The target is a DUF6188 family protein from Paenibacillus.

Target sequence: MQRNTSNINFVSVIGQKVNEINRMYPILILDDGHLTIECPWRLRKGNRVIVGQPETKIEDKKDKAFLEFEEALVGNTIKDIIHYEDISDLSVAFDGDVYLDLFHDSSWYEGWQLQGPGSFFVVSTPGGGYSHWKED

Starting nanobody, numbered sequentially rather than by an antibody scheme: QVQLQESGGGLVQAGGSLRLSCKASGIIVSEAIMTWYRQAPGKERELVALIDRYGDSMTVDSVKGRFTISRDNVQNTVYLEMNNLKPEDTAVYYCNAGSLVERRAYWGQGTQVTVSS

The predicted pose of the binder on its target:
């Protein structure tokens, strides 16, 4: 069964490079924008999990987990973005068969925010919705 | 109507300091992800600093230790304190609000910072 994807046009974000990562949340700092992650996530290569959010919650594993996360993503380029509209999970594909999956998990808080060039801004909203008005 | 008004730019000698202000109307800065961007001549716009709705903040590595973002919720204003300025900090600085209530992003008109050697 295929999950439905949203009608959001990610063209302006595709091709953006990750310039650096702040470990708060974390936040990906893009060429022109950011991806702020306030929900569970995993990083994978193909179908293999490389590192996930749980490892960042373990004191003696968190530094290595963030280093793996940073080594895979800093300097890497966004190749595609899939937004699953049913519950606002997000999958971000990068060069090198690398994927970052975000899982909206809160009925009370936002999960992730993606800002790109111009007025591009998408928010996963409490309960699994999302908000993005159409570009002018 | 949402407006973001930057101020505090100008000409400054290398090693000097400036404080930029971004006064918001039509949105509440504590209900947004507030960011400062800059764009130098001939270069792409780049994110410089971010403060979230909880007051947690970051600056990018190129300005870490020199720039500080802060917020005054009473004045509905976001600041960028810029110390030990270098000629490479010369740019137009833009305030951006990713409003979680309005669910869109807004830009200010920008303020010029010129750092002479």

All structures and binding outcomes described here are computed predictions, not measurements.

## Mutant 1: D56N/G98L

The D56N/G98L mutant's predicted affinity for the target is higher than that of the starting design. In CDR3, Gly98 only grazes target Phe121, whereas leucine rests against both that ring and target Gln115. In CDR2, Asn56 lies against target Met24 just as aspartate does, and framework Arg45 gains a contact with target Asp32. Filling the space beside an aromatic ring is the likelier source of the gain, though neither substitution is tested alone. Both are carried forward.

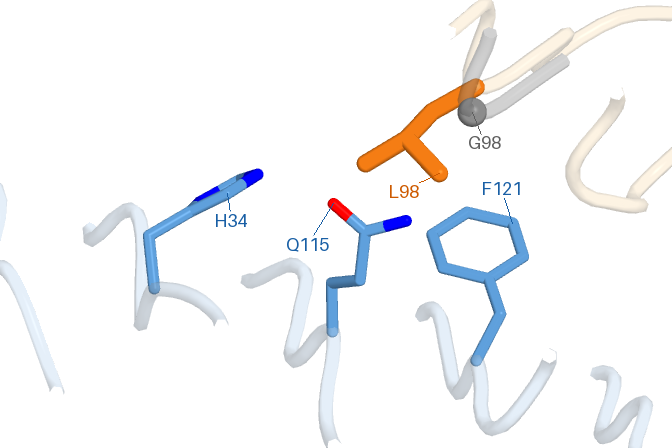
G98L beside target His34, Gln115 and Phe121, with the old side chain in gray, the new one in orange and target residues in blue. In every panel, a dashed line is a polar contact in that particular model; a bond that most other predictions lack is treated as absent in the text.

## Mutant 2: Y54V/R104L

The binder is altered by Y54V/R104L, and its predicted grip loosens greatly. In the best design so far, CDR3 Arg104 lies against target Trp133 and forms a salt bridge with target Glu135, while CDR2 Tyr54 skims target Tyr25, Glu38 and Tyr109. The mutant cannot be placed reliably on the target. Leucine cannot make a salt bridge, which may matter, but losing the tyrosine ring could also contribute.

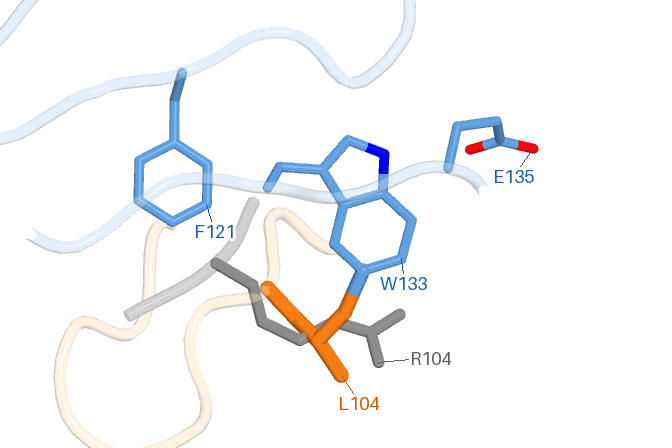
R104L with target Phe121, Trp133 and Glu135.

## Mutant 3: D52G

For the D52G mutant, predicted affinity declines sharply. Asp52 in CDR2 sits against target Tyr25 and hydrogen-bonds to it; with glycine there, no convincing complex emerges. This single substitution shows that the position matters. Glycine removes the side chain and makes the backbone more flexible, so it probably costs an anchor and may also unsettle the loop.

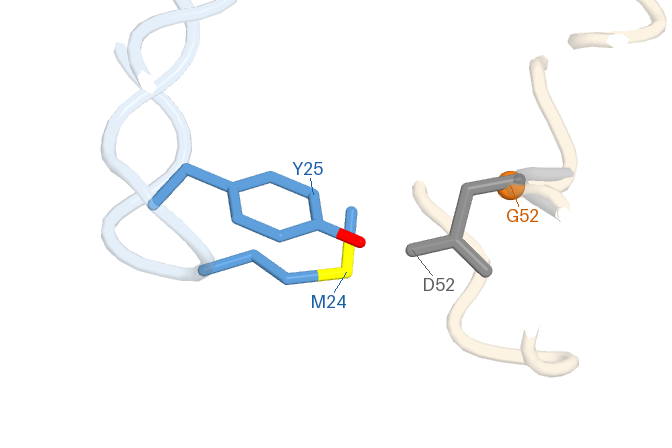
D52G, laid onto the earlier design's pose, near target Met24 and Tyr25.

## Mutant 4: S99F/A105I

Compared with the best design so far, S99F/A105I is predicted to have far lower affinity. Both original CDR3 residues make only glancing contacts: Ser99 with target Phe121, and Ala105 with target Gln115, Ser119, Phe121 and Trp133. With both enlarged, the binder's position becomes uncertain. Crowding is a possible cause, since a light contact does not always mean there is room to spare.

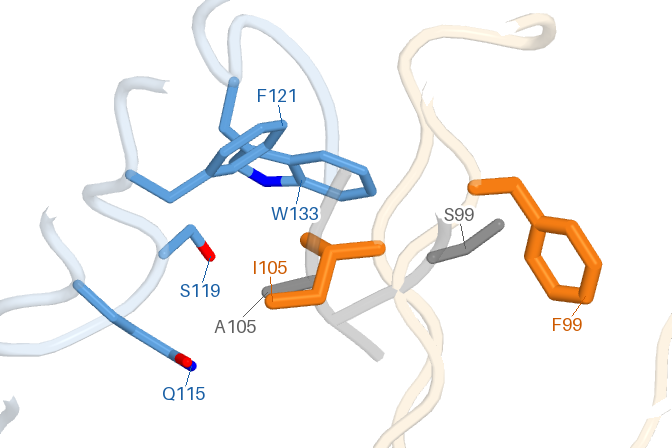
S99F and A105I with target Gln115, Ser119, Phe121 and Trp133.

## Mutant 5: M58Q/L100K

The binder receives M58Q/L100K, and its modelled hold on the target becomes much weaker. Beforehand, CDR2 Met58 touches target Asn22 and Ile29, and CDR3 Leu100 touches target Glu110. Lysine might seem a natural partner for that glutamate, but the mutant yields no dependable arrangement in which to look for a salt bridge. Both substitutions make a nonpolar contact residue polar, and either could be responsible.

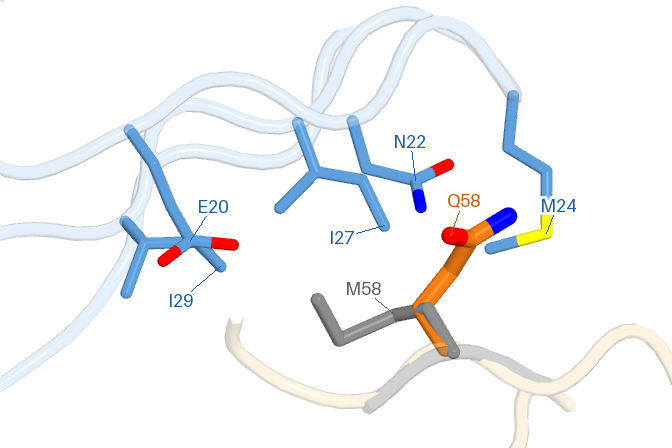
M58Q, overlaid on the earlier design's pose, among target Asn22, Met24, Ile27 and Ile29.

## Mutant 6: D52F/R53P

For D52F/R53P, computed affinity falls steeply. The substitutions remove two neighbouring polar links in CDR2: the Asp52 hydrogen bond to target Tyr25 and the Arg53 salt bridges to target Glu38 and Glu110. Neither new side chain can replace these, and proline also restricts the backbone. Together, these effects may explain why no trustworthy binding geometry is found.

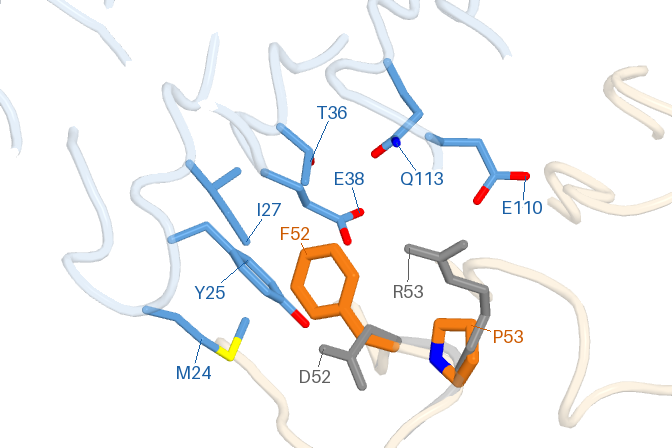
D52F and R53P, set onto the earlier design's pose, with target Tyr25, Glu38 and Glu110.

## Mutant 7: L100N/R103E

The L100N/R103E mutant's expected affinity is far below that of the best design so far. In CDR3, Leu100 meets target Glu110, and Arg103 lies along target Thr125 and Ser131. The mutant's placement is too uncertain to show new contacts. Plausibly, asparagine gives up useful nonpolar surface, while glutamate brings a negative charge into the neighbourhood of target Glu110.

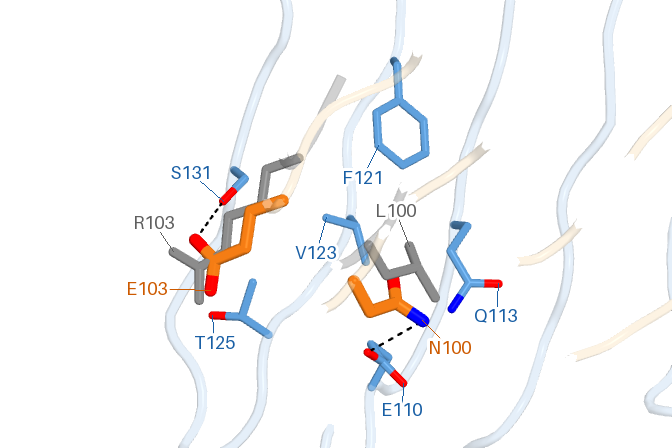
L100N and R103E with target Glu110, Val123, Thr125 and Ser131.

## Mutant 8: I28T/L100M

The binder is altered by I28T/L100M, and its predicted grip tightens. Met100 keeps leucine's contact with target Glu110 and also reaches target Gln113, while binder Arg103 gains a backbone hydrogen bond to target Ser131. Position 28 in CDR1 has no consistent contact with the target before or after. The longer, more flexible methionine probably fits this surface better, although an indirect effect of Thr28 cannot be excluded. Both substitutions are kept.

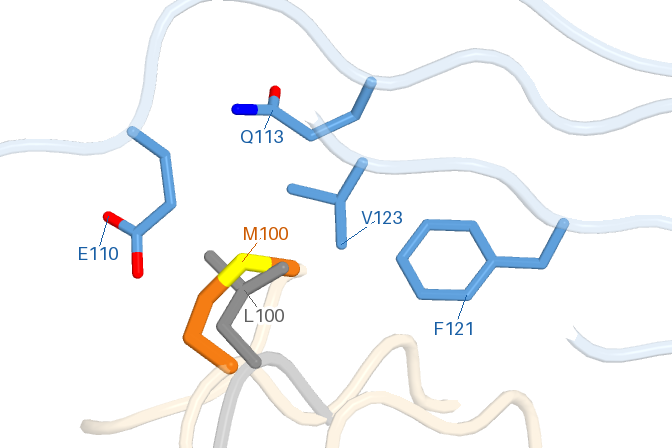
L100M with target Glu110, Gln113, Phe121 and Val123.

## Mutant 9: A105I

For the A105I mutant, predicted affinity declines. Isoleucine presses against target Gln115 and Phe121, which alanine only brushes, but its CDR3 neighbours are affected. Binder Leu98 trades target Gln115 for Val123, and binder Arg103 loses its backbone hydrogen bond to target Ser131. The branched side chain seems to gain its own contacts at the expense of the loop's overall fit, so alanine stays.

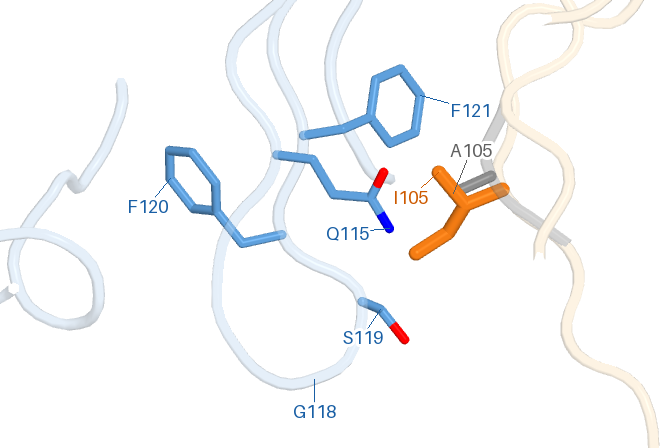
A105I with target Gln115, Gly118, Ser119 and Phe121.

## Mutant 10: I33W/A105I

Relative to the best design so far, I33W/A105I has much lower computed affinity. In CDR1, Trp33 retains isoleucine's contact with target Gln113 and adds target Thr36. Ile105 again meets target Gln115 and Phe121, and binder Leu98 picks up target Gln113. However, framework Tyr37 loses its packing against target Gly33 and Gln115, and binder Arg53 loses its salt bridge to target Glu38. The drop exceeds that of A105I alone, suggesting that the bulky tryptophan further disturbs how the binder sits.

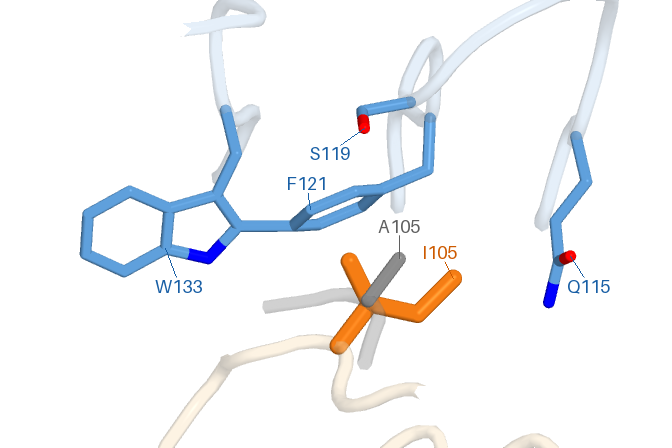
A105I with target Gln115, Ser119, Phe121 and Trp133.

## Mutant 11: R103Y

The binder takes on R103Y, which strengthens its modelled hold on the target. Tyrosine preserves arginine's contacts with target Thr125 and Ser131, including the backbone hydrogen bond to the serine. It also lies against target Val123 and Glu110 and hydrogen-bonds to the glutamate. An aromatic ring tipped with a hydroxyl appears to suit this mixed nonpolar and polar patch better than a flexible, positive side chain. This becomes the best design so far.

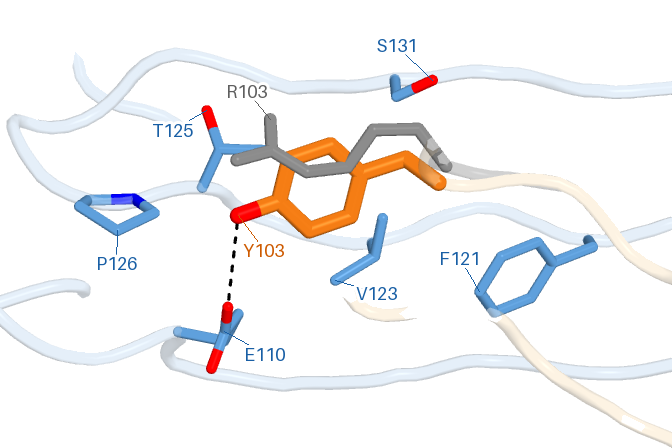
R103Y with target Glu110, Val123, Thr125 and Ser131.

## Mutant 12: D52I/Y103D

For D52I/Y103D, expected affinity drops a long way. Isoleucine's side chain cannot reproduce the Asp52 hydrogen bond to target Tyr25. Aspartate at 103 lacks the ring that reaches target Val123 and could repel target Glu110. No well-defined complex is predicted, perhaps because CDR2 and CDR3 are weakened at once.

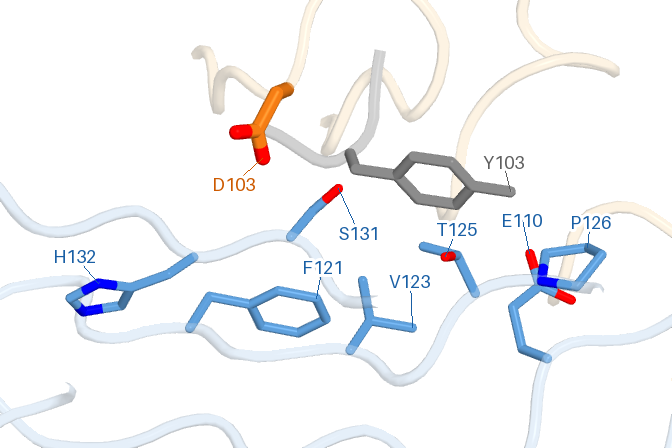
Y103D with target Glu110, Val123, Thr125, Ser131 and His132.

## Mutant 13: S57N/Y103D

The S57N/Y103D mutant is predicted to bind far more weakly than the best design so far. CDR2 position 57 only skims target Met24 with either side chain. Asp103 touches and hydrogen-bonds to target Ser131 but gives up tyrosine's contacts with target Glu110, Val123 and Thr125. Binder Tyr37 and Ala105 also lose their packing against target Gly33 and Phe121, respectively. These changes point to Y103D as the main cost, although it is not isolated.

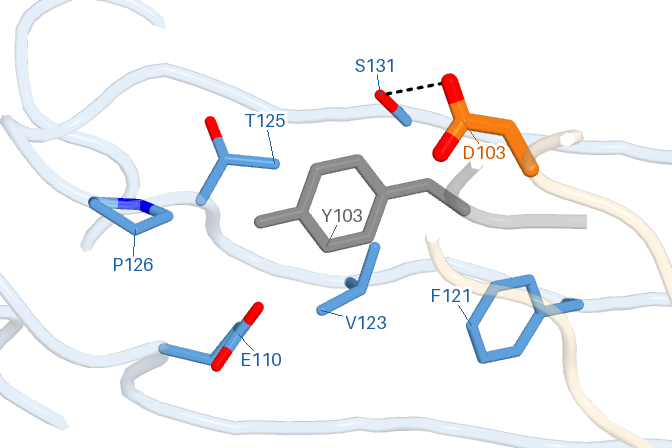
Y103D with target Glu110, Val123, Thr125 and Ser131.

## Mutant 14: N56R/M58G

The binder is changed by N56R/M58G, and its predicted grip slackens markedly. Arg56 keeps the contact with target Met24 and adds a hydrogen bond to target Tyr25 and a salt bridge to target Glu38. Binder Val60 and Met100 also reach target Ile29 and Phe121, respectively. But where Met58 covers target Asn22, Met24 and Ile29, glycine scarcely reaches the asparagine. Uncovering this largely hydrophobic patch probably costs more than the new contacts return; the effect of Arg56 alone is unknown.

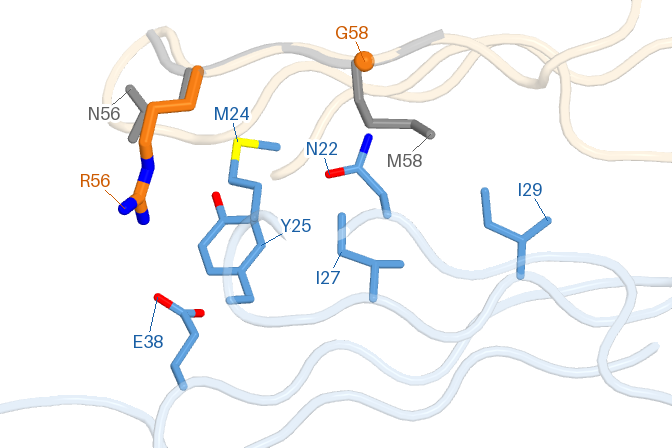
N56R and M58G with target Asn22, Met24, Tyr25, Ile29 and Glu38.

## Mutant 15: I33S/D52W

For the I33S/D52W mutant, modelled affinity decreases. Ser33 hydrogen-bonds to target Gln113, where isoleucine makes a packing contact. Trp52 spreads over target Met24, Tyr25, Ile27 and Thr36, and binder Asn56 takes over hydrogen bonding to that tyrosine. Binder Arg53 loses its salt bridge to target Glu38, while target Phe121 gains binder Met100 and loses binder Ala105. Tryptophan's broad surface may partly compensate for the missing aspartate, which would fit a milder decline than with glycine.

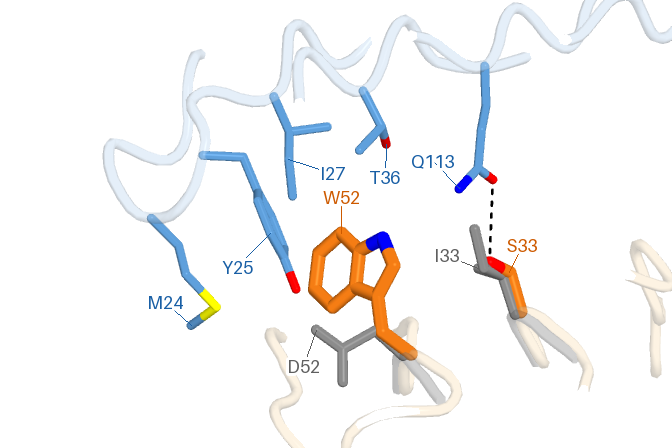
I33S and D52W with target Met24, Tyr25, Ile27, Thr36 and Gln113.

## Mutant 16: M100T

The M100T mutant's predicted affinity is lower than that of the best design so far. Threonine still touches target Glu110 but no longer reaches target Gln113. This single substitution supports the idea that position 100 benefits from a long, flexible, nonpolar side chain that can span both residues.

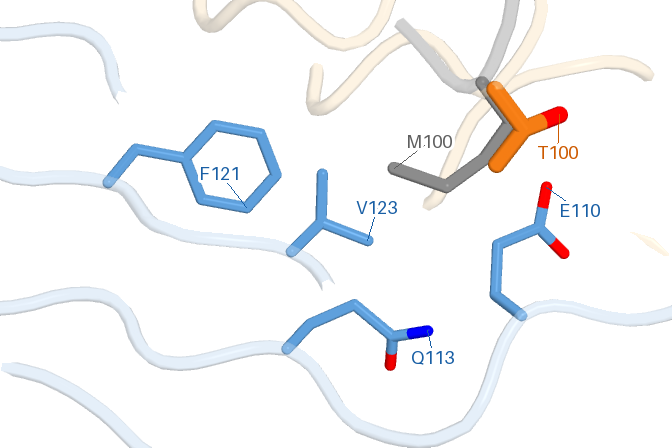
M100T with target Glu110, Gln113, Phe121 and Val123.

## Mutant 17: L98V/Y103R

The binder is altered by L98V/Y103R, and its computed grip loosens greatly. The shorter Val98 keeps target Phe121 but loses target Gln115. Arg103 only grazes target Thr125 and Ser131, without tyrosine's hydrogen bonds. Binder Tyr37 and Leu50 also lose their contacts with target Gly33 and His34, respectively. Arginine at 103 is tolerated in earlier designs, so shortening position 98 may well add to the cost of giving up tyrosine.

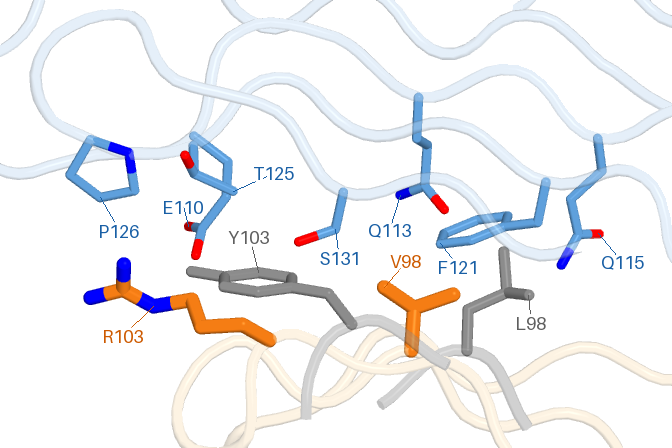
L98V and Y103R with target Glu110, Gln115, Phe121, Thr125 and Ser131.

## The final design

The best design overall is mutant 11, which carries I28T/D56N/G98L/L100M/R103Y. It is predicted to bind far better than the starting nanobody, and its interface is modelled with confidence.

Final sequence: QVQLQESGGGLVQAGGSLRLSCKASGITVSEAIMTWYRQAPGKERELVALIDRYGNSMTVDSVKGRFTISRDNVQNTVYLEMNNLKPEDTAVYYCNALSMVEYRAYWGQGTQVTVSS

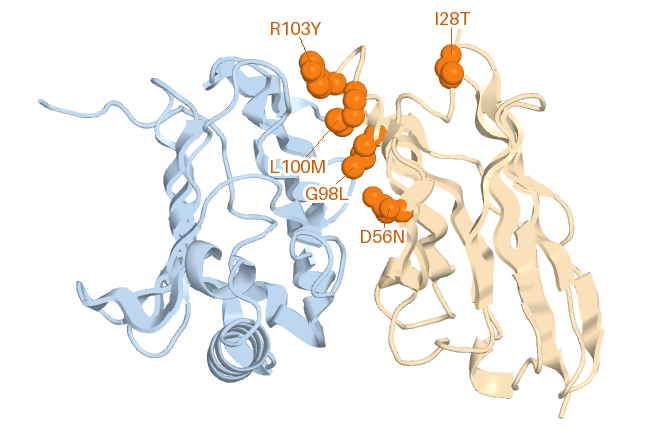
The final complex, with the target in pale blue, the binder in pale orange and side chains that differ from the start as orange spheres.

## What this target wants from a binder

The predictions favor a CDR3 that covers the target from Glu110 to Trp133, largely with uncharged side chains of sufficient reach. Binder Leu98 meets target Gln115 and Phe121, Met100 spans target Glu110 and Gln113, and Tyr103 combines ring contacts with a hydrogen bond to target Glu110. Single substitutions support methionine over threonine at 100, tyrosine over arginine at 103, and a small alanine over isoleucine at 105. The case for Leu98, and for Arg104 against target Trp133, rests on paired substitutions.

In CDR2, the predictions favor Asp52 for its hydrogen bond to target Tyr25 and, less directly, a positive Arg53 between target Glu38 and Glu110 and a hydrophobic Met58 over target Met24 and Ile29. Binder Tyr37 and Asn96 hydrogen-bond to target Gln115, and Arg45 pairs with target Asp32, though these positions are never varied.

The changes to avoid are those that recur or stand out in mutants predicted to be weaker: glycine at 52 or 58, extra bulk at 33 or 105, short polar or charged residues at 100, and acids at 103. A new contact is best judged by what happens to the rest of the interface, since several mutants gain one and are still predicted to bind less well.